Reshaping a minibinder against a DUF4168 domain

A lysine stands on one of the target's helices, just past a run of small and oily side chains, offering both a positive charge and a long carbon stem for a binder to lean on. The target is a DUF4168 domain-containing protein from Cytophagia, possibly just one domain of it, and the binder is a 67-residue minibinder. Every structure and every effect on binding described here is computed, not measured.

Target sequence: MMKNLTKAVLVCLMVTLTSTAVRAQGITDQDMKDYAIIMLAQKAITDKISPYVNDLIEKQDGIDGNRYAELDAAAKGDINKLPADATDFEKQFYGIVQKRVKDRTDAAGVVVNSLAKYSLGASAYNAVKKAYASGGDTKAKIDAMMAELVTEKP

Starting binder: QDFIDDDDDEVEFYEEEFFPVLDGLFPKLIAYSKSKKSKELIELLDEFADLAVDIYIELKEIEEENN

Computed backbone of the complex, before any changes:
Amino acid sequence: MMKNLTKAVLVCLMVTLTSTAVRAQGITDQDMKDYAIIMLAQKAITDKISPYVNDLIEKQDGIDGNRYAELDAAAKGDINKLPADATDFEKQFYGIVQKRVKDRTDAAGVVVNSLAKYSLGASAYNAVKKAYASGGDTKAKIDAMMAELVTEKP
Amino acid sequence: QDFIDDDDDEVEFYEEEFFPVLDGLFPKLIAYSKSKKSKELIELLDEFADLAVDIYIELKEIEEENN
């Protein structure tokens, strides 16, 4: 009962939404593939941030990963919200690391904007980004394209 | 808006000299995706990521020194 009726309703809705979403926004499959490649490039940059931060912490005497995580959980990037027990050294180190994280996050943003400008274009990029954030068929298609691009094939 | 608003001549110089090299890589990334050699694409993305971050940080430091 639930399997057949629910599947039939979902398929009809997905087909309807897919057709309407693609035509209404003018988003092409090539636009989605270009977006997927840009997202992989962004991910290649942002995935390096945590190992980089871990290395900074590991090399710094006087603090470890657990203590840094406590500081970050409280501050969430705002040095003024560090816990009352944060030392002057801990505040300075947290600020340095957060600047390094911000610089690399900003670098990823500049790269994404440059790649979008010289590929599908800023307008199409922003339309795909909005549609991806809304989820549904566009997100599913782009996620599948990203997975296919990085999966080895015989 | 995700675009950087930057009219500084020195930053524009680095974007004109360094980013065209990076933009030349984007069509190659697309070509590799069509060849479906995922290991080579992953390695290219890894090298691209390191280069792109290094260039951005260098450009930002030059901008900060000039302000």
């Amino acid at each position: 009962m639930m399997k057949n009726l629910t599947k039939a309703v979902l398929v009809c809705l997905m087909v309807t939404l897919t057709s309407t979403a693609v035509r209404a926004q003018g988003i092409t499959d090539q636009d989605m593939k270009d977006y997927a490649i840009i997202m992989l490039a962004q991910k290649a940059i942002t995935d390096k941030i945590s190992p980089y931060v871990n290395d900074l912490i590991e090399k710094q005497d006087g603090i470890d990963g657990n203590r840094y995580a406590e500081l970050d959980a409280a501050a969430k990037g705002d040095i003024n919200k560090l816990p009352a027990d944060a030392t002057d050294f801990e505040k300075q180190f947290y600020g340095i690391v957060q600047k390094r994280v911000k610089d690399r996050t900003d670098a990823a943003g500049v790269v994404v904007n440059s790649l979008a400008k010289y590929s599908l274009g800023a307008s199409a990029y922003n339309a795909v980004k909005k549609a991806y954030a809304s989820g549904g068929d566009t997100k599913a298609k782009i996620d599948a394209m990203m997975a296919e691009l990085v999966t080895e094939k015989p | 808006q995700d675009f950087i608003d930057d009219d500084d001549d020195e930053v524009e110089f680095y974007e004109e000299e360094f980013f065209p090299v990076l933009d030349g890589l984007f069509p190659k990334l697309i070509a590799y995706s069509k060849s479906k050699k995922s290991k080579e694409l992953i390695e290219l993305l890894d090298e691209f990521a390191d280069l792109a971050v290094d260039i951005y940080i260098e450009l930002k430091e030059i901008e900060e020194e000039n302000n």

That lysine is the target's K48. The binder's second helix forms salt bridges to it through D46 and D50, with A49 tucked between them. The binder's first helix lays F19, F26, L29 and I30 along a surface that includes the target's I37, S114 and L115. Each step makes its swaps in the baseline, the best binder so far, and is compared with it.

With K39Y/Y56F, the modelled interface deteriorates severely. The binder's K39 has no lasting contact in the baseline, while its Y56 lies against the target's D106, A107 and V110. Phenylalanine keeps that ring but lacks the hydroxyl, which may matter beside an aspartate. The variant cannot be placed reliably on the target, however, so the cause stays open, and it is dropped.

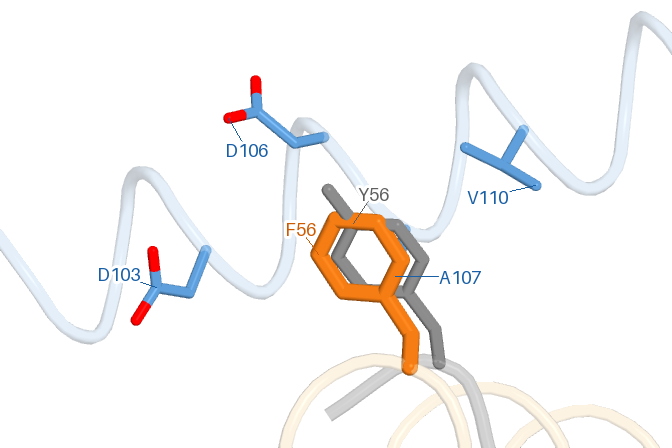
Y56F beside target residues D103, D106, A107 and V110, with the old side chain gray, the new one orange and the target's residues blue. Dashes in these pictures mark polar contacts in a single prediction; only those that persist from model to model count as bonds in the text.

F3K/D46E underperforms in silico and is set aside. In the binder's N-terminal loop, F3 has no regular partner, and lysine only grazes the target's N126 and K129. E46 keeps the salt bridge to the target's K48, but the binder's A49 loses its contact with that lysine. The longer acid may hold the lysine differently, or the added positive charge may sit poorly near the target's K129.

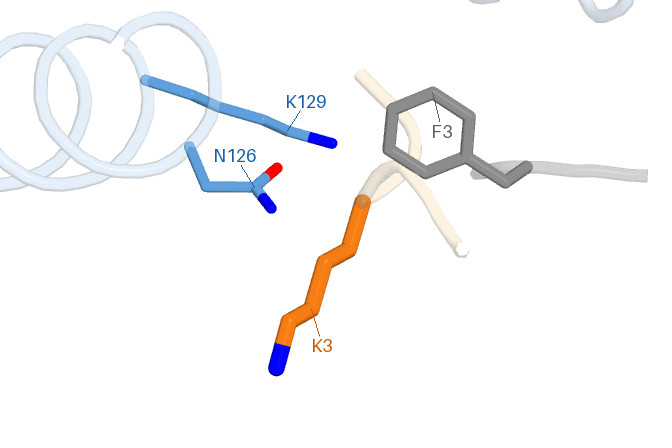
F3K near the target's N126 and K129, with the old binder laid onto the new pose.

Predicted binding is essentially unchanged by D2L/F26L. Leucine at binder position 2 gives up a salt bridge to the target's K129, while leucine at 26 rests on the target's L115 as phenylalanine did. New contacts from the binder's E15 to the target's K117, and from the K39 backbone to the target's E152, may offset the loss. The baseline stays.

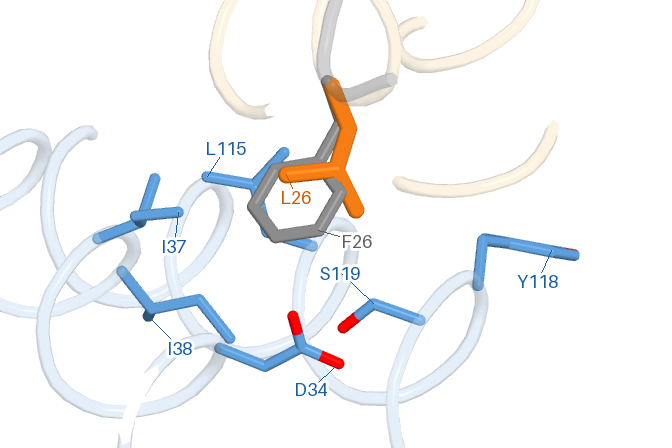
F26L among the target's I37, I38, L115, Y118 and S119.

F3S/E15G also performs about as well as the baseline in silico. Neither original side chain has a persistent contact at this stage; serine makes none, and glycine merely brushes the target's K117. The binder shifts, bringing its D23 into a hydrogen bond with the target's Y118, its P27 against the same ring and its I30 against the target's L115. These bring no net gain, and the swaps are not kept.

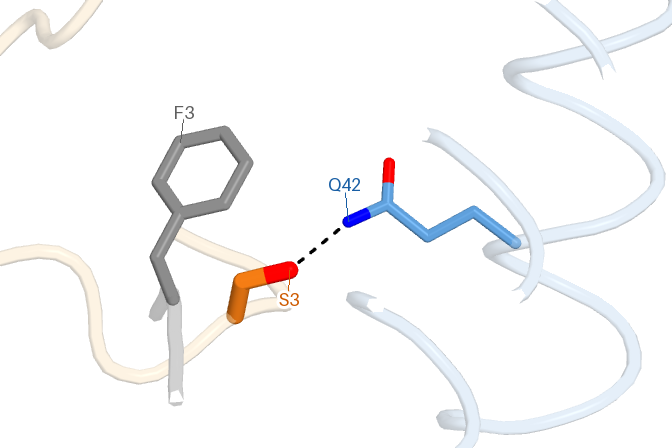
F3S and the target's Q42, with the old binder superposed on the new pose.

I42R/V53I is predicted to improve binding. The binder's R42 touches the target's V150 as isoleucine did, and its charged tip adds a hydrogen bond to that residue's backbone and a salt bridge to the target's E152. Arginine suits this spot, where a helix ends and backbone oxygens lie near an acid. Farther along the binder helix, I53 is one carbon larger than valine and reaches beyond the target's I45 to its K48 and R104. Either swap could account for the gain, and both enter the baseline.

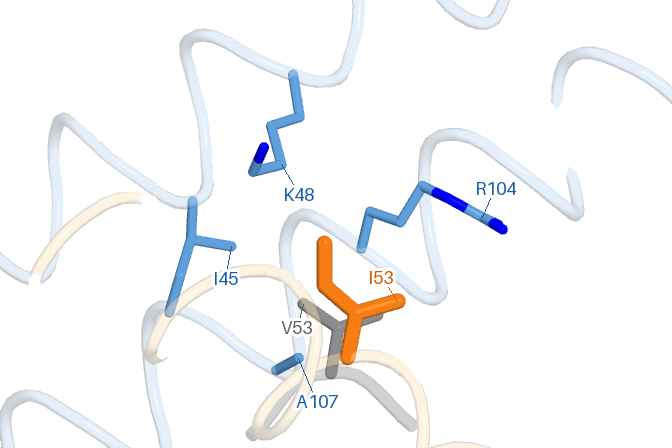
V53I with the target's I45, K48, R104 and A107.

The L25F/K60R variant outperforms that baseline in silico. Binder position 25 has no stable contact before or after, and R60 repeats what lysine did, pairing with the target's D103 while lying near the like charge of its K99. Elsewhere, the binder's F26 gains contact with the target's Y118. The contacts do little to explain the result, but both swaps are carried forward.

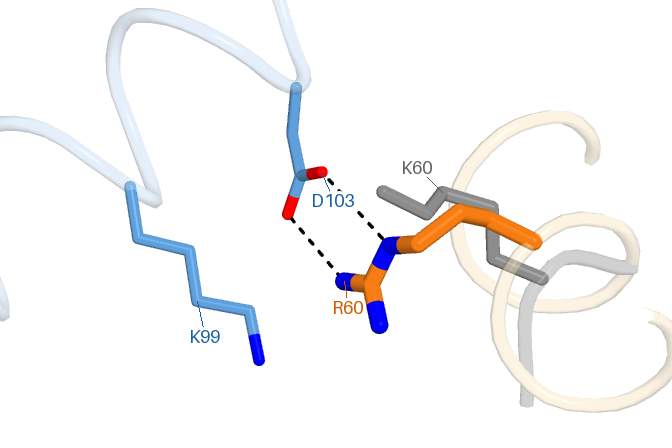
K60R next to the target's K99 and D103.

Q1H/A49E is predicted to impair binding severely. In the current baseline the binder's N-terminus lies on the target, with Q1 hydrogen-bonding to the target's Q42 and touching its G109 and V112. The binder's A49 fits against the target's A44, I45 and K48. Glutamate might seem a good partner for that lysine, but it probably forces bulk and charge into a space sized for a methyl group. No dependable pose emerges to separate the two swaps, and both are discarded.

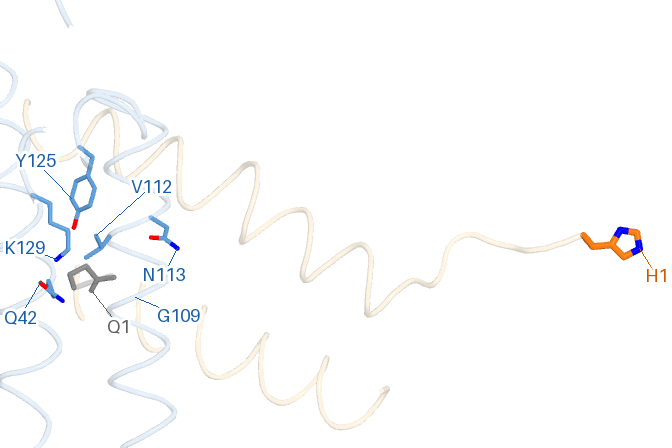
Q1H near the target's Q42, G109, V112 and K129, with the variant laid onto the earlier design's pose.

After Q1I/L41R, the modelled interface deteriorates. The binder's I1 keeps contact with the target's V112 and a backbone hydrogen bond to its K129, but its nonpolar side chain cannot bond to the target's Q42. R41 still touches the target's L149, as leucine did, and adds hydrogen bonds to the target backbone at E148, L149 and T151. Meanwhile the binder's L45 comes away from the target's A41, and F26 trades the target's Y118 for I38. Added hydrogen bonds do not guarantee a better design, and the baseline stands.

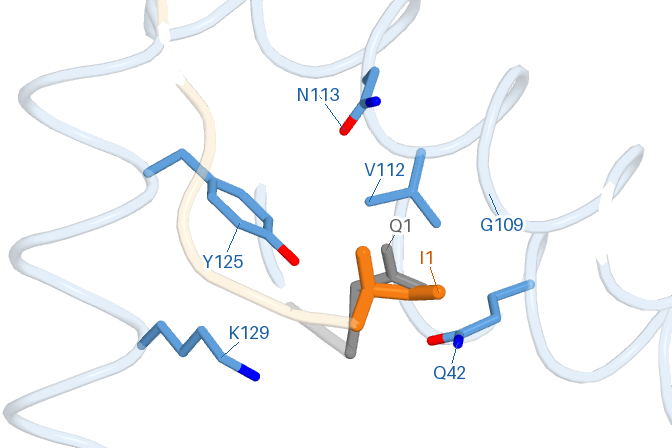
Q1I with the target's Q42, G109, V112 and K129.

F3L/L22Y underperforms in silico and is not retained. The binder's F3 now spans the target's N126, K129 and K130, whereas leucine reaches only N126, and the binder's Q1 loses its hydrogen bonds. On the first helix, L22 sits against the target's S114 and L115, but tyrosine finds no lasting partner. The loop may need a broad ring, and position 22 may have too little room for one.

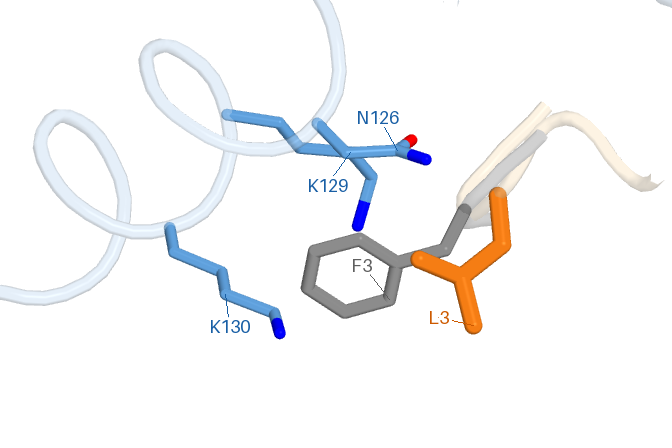
F3L beside the target's N126, K129 and K130.

Predicted binding is impaired by Y14A/R42A, so the baseline holds. Alanine at binder position 14 still touches the target's V110, though with much less surface to offer than tyrosine. At 42 it loses all of arginine's contacts with the target's V150 and E152. This supports a role for the arginine, although the accompanying swap prevents a clean test.

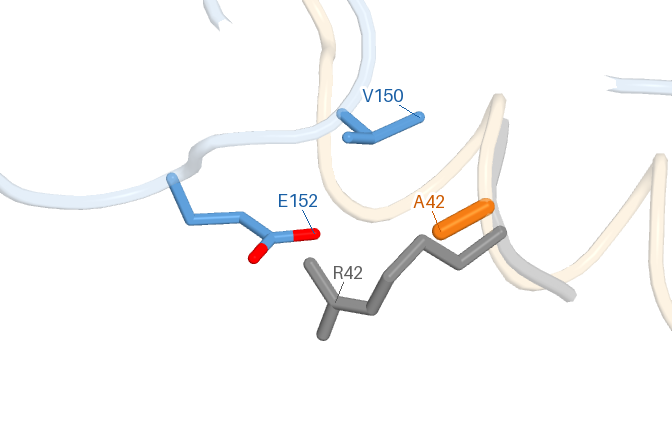
R42A with the target's V150 and E152.

K39G/L41H is predicted to impair binding and is left behind. Binder position 39 only skims the target's E152 either way, and H41 stays against the target's L149. The binder's S38, however, moves from the target's V150 toward E152, and its Q1 loses the bond to the target's Q42. Glycine may loosen the start of the binder's second helix, and polar histidine may be a poorer partner for a leucine.

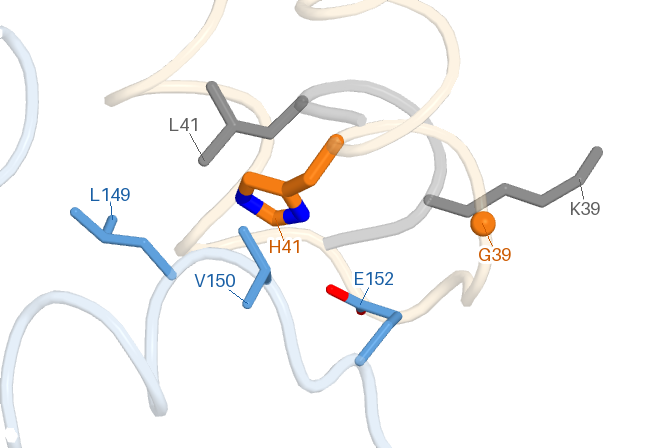
L41H and K39G by the target's L149, V150 and E152.

V11N/Y56R underperforms by a wide margin in silico. The binder's N11 adds a hydrogen bond to the target's N113, which valine simply touched. R56 forms a salt bridge with the target's D106, but loses tyrosine's contacts with the target's D103 and V110 and approaches the positive charge of its K102. Both replacements tried for Y56 occur in much poorer variants, suggesting that ring and hydroxyl are useful together. Neither swap is adopted.

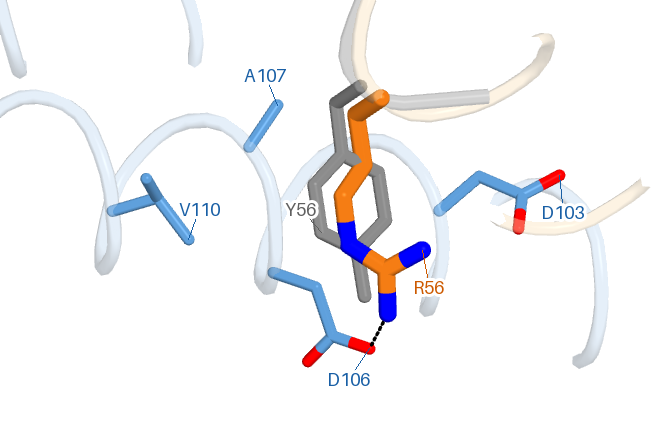
Y56R over the target's D103, D106, A107 and V110.

The modelled interface deteriorates sharply with L45K/I53E, and the pair is rejected. The binder's L45 covers the target's L40 and A41, and its I53 meets the target's I45 and R104. The variant has no trustworthy docked structure. A likely reason is that charges on this largely oily face must shed water without finding adequate partners.

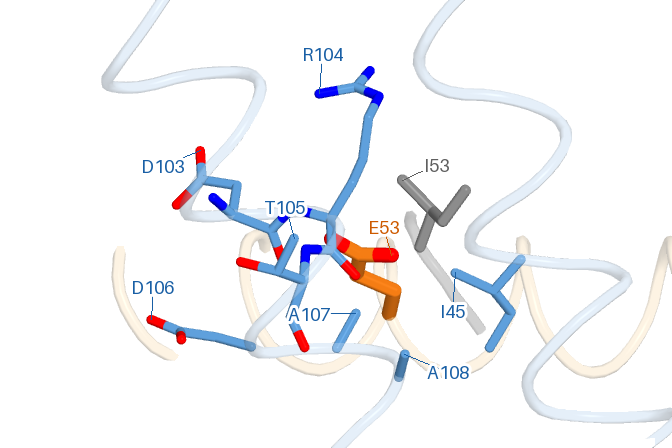
I53E near the target's I45, D103, R104 and A107, with the variant superposed on the earlier design's pose.

For F26E/D46Y, the prediction is a large impairment of binding. The binder's F26 nestles against the target's L115, Y118 and S119, and its D46 pairs with the target's K48. The swaps put an acid where a ring packs and a ring where an acid meets a charge. Either mismatch could explain why no convincing complex is found, and the baseline remains.

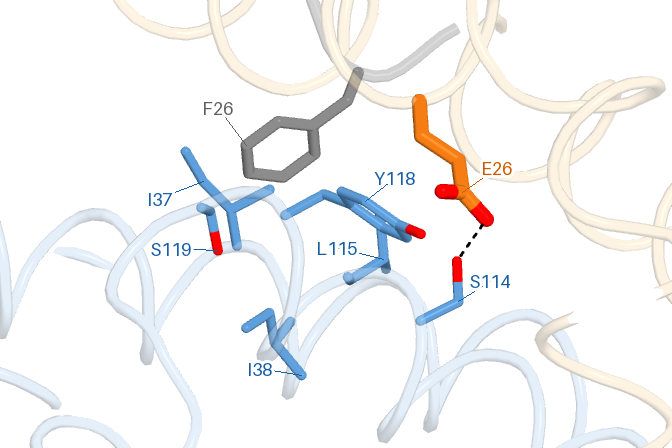
F26E among the target's I37, S114, L115, Y118 and S119.

L22V/E63Q outperforms the baseline in silico. The binder's V22 keeps leucine's contacts with the target's S114 and L115 and adds its Y118, while the binder's F48 regains contact with the target's L115. A compact side chain may let the helices settle closer, consistent with the earlier tyrosine result. Binder position 63 has no regular contact in either form, though losing its charge could contribute indirectly. Both swaps join the baseline.

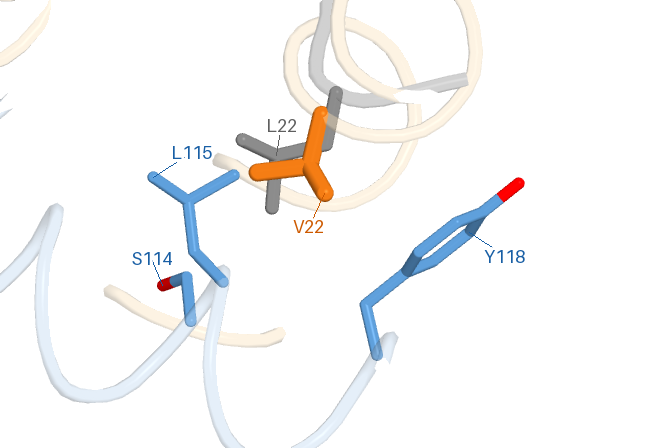
L22V against the target's S114, L115 and Y118.

F19Q/D46S is predicted to impair binding and is not taken up. Glutamine loses the contact that the binder's F19 makes with the target's Y118, and the binder's D23 loses its hydrogen bond to that tyrosine. S46 still reaches the target's K48, but a neutral hydrogen bond replaces the salt bridge. Lost ring packing and lost charge pairing are both plausible causes.

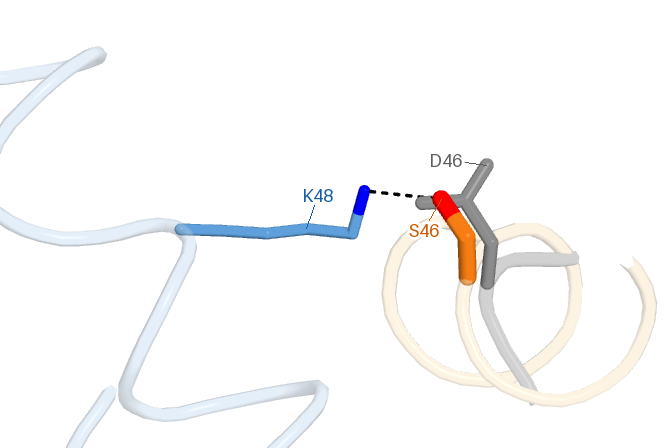
D46S beside the target's K48.

The best design overall carries L22V/L25F/I42R/V53I/K60R/E63Q. It far outperforms the starting binder in silico, and its interface is modelled with confidence.

Final binder: QDFIDDDDDEVEFYEEEFFPVVDGFFPKLIAYSKSKKSKELRELLDEFADLAIDIYIELREIQEENN

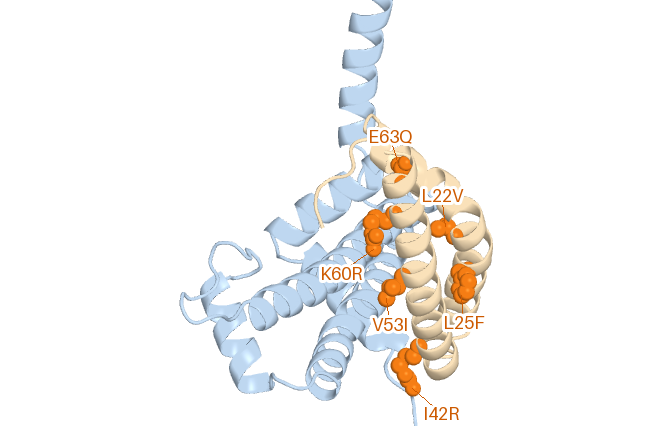
The final complex, with the target pale blue, the binder pale orange and the side chains that differ from the start as orange spheres.

Because swaps came in pairs, the preferences at single positions are inferences. The predictions favor a nonpolar center, with the binder's F26, L29, I30, L45, F48 and I53 covering the target's I37, L40, A41, I45, V111 and L115. They favor small side chains in the close fits, alanine at binder position 49 and valine at 22, and aromatic rings at 3, 19 and 56, facing the target's K129, Y118 and V110 respectively. Leucine at 26 appears tolerable, and leucine remains the preferred residue at 41, against the target's L149.

Around that center, the predictions favor matched charges: binder aspartates at 46 and 50 for the target's K48, and binder arginines at 42 and 60 for the target's E152 and D103. They disfavor charges at binder positions 26, 45, 49 and 53, a bulky ring at 22, and trading established packing for an extra hydrogen bond or salt bridge.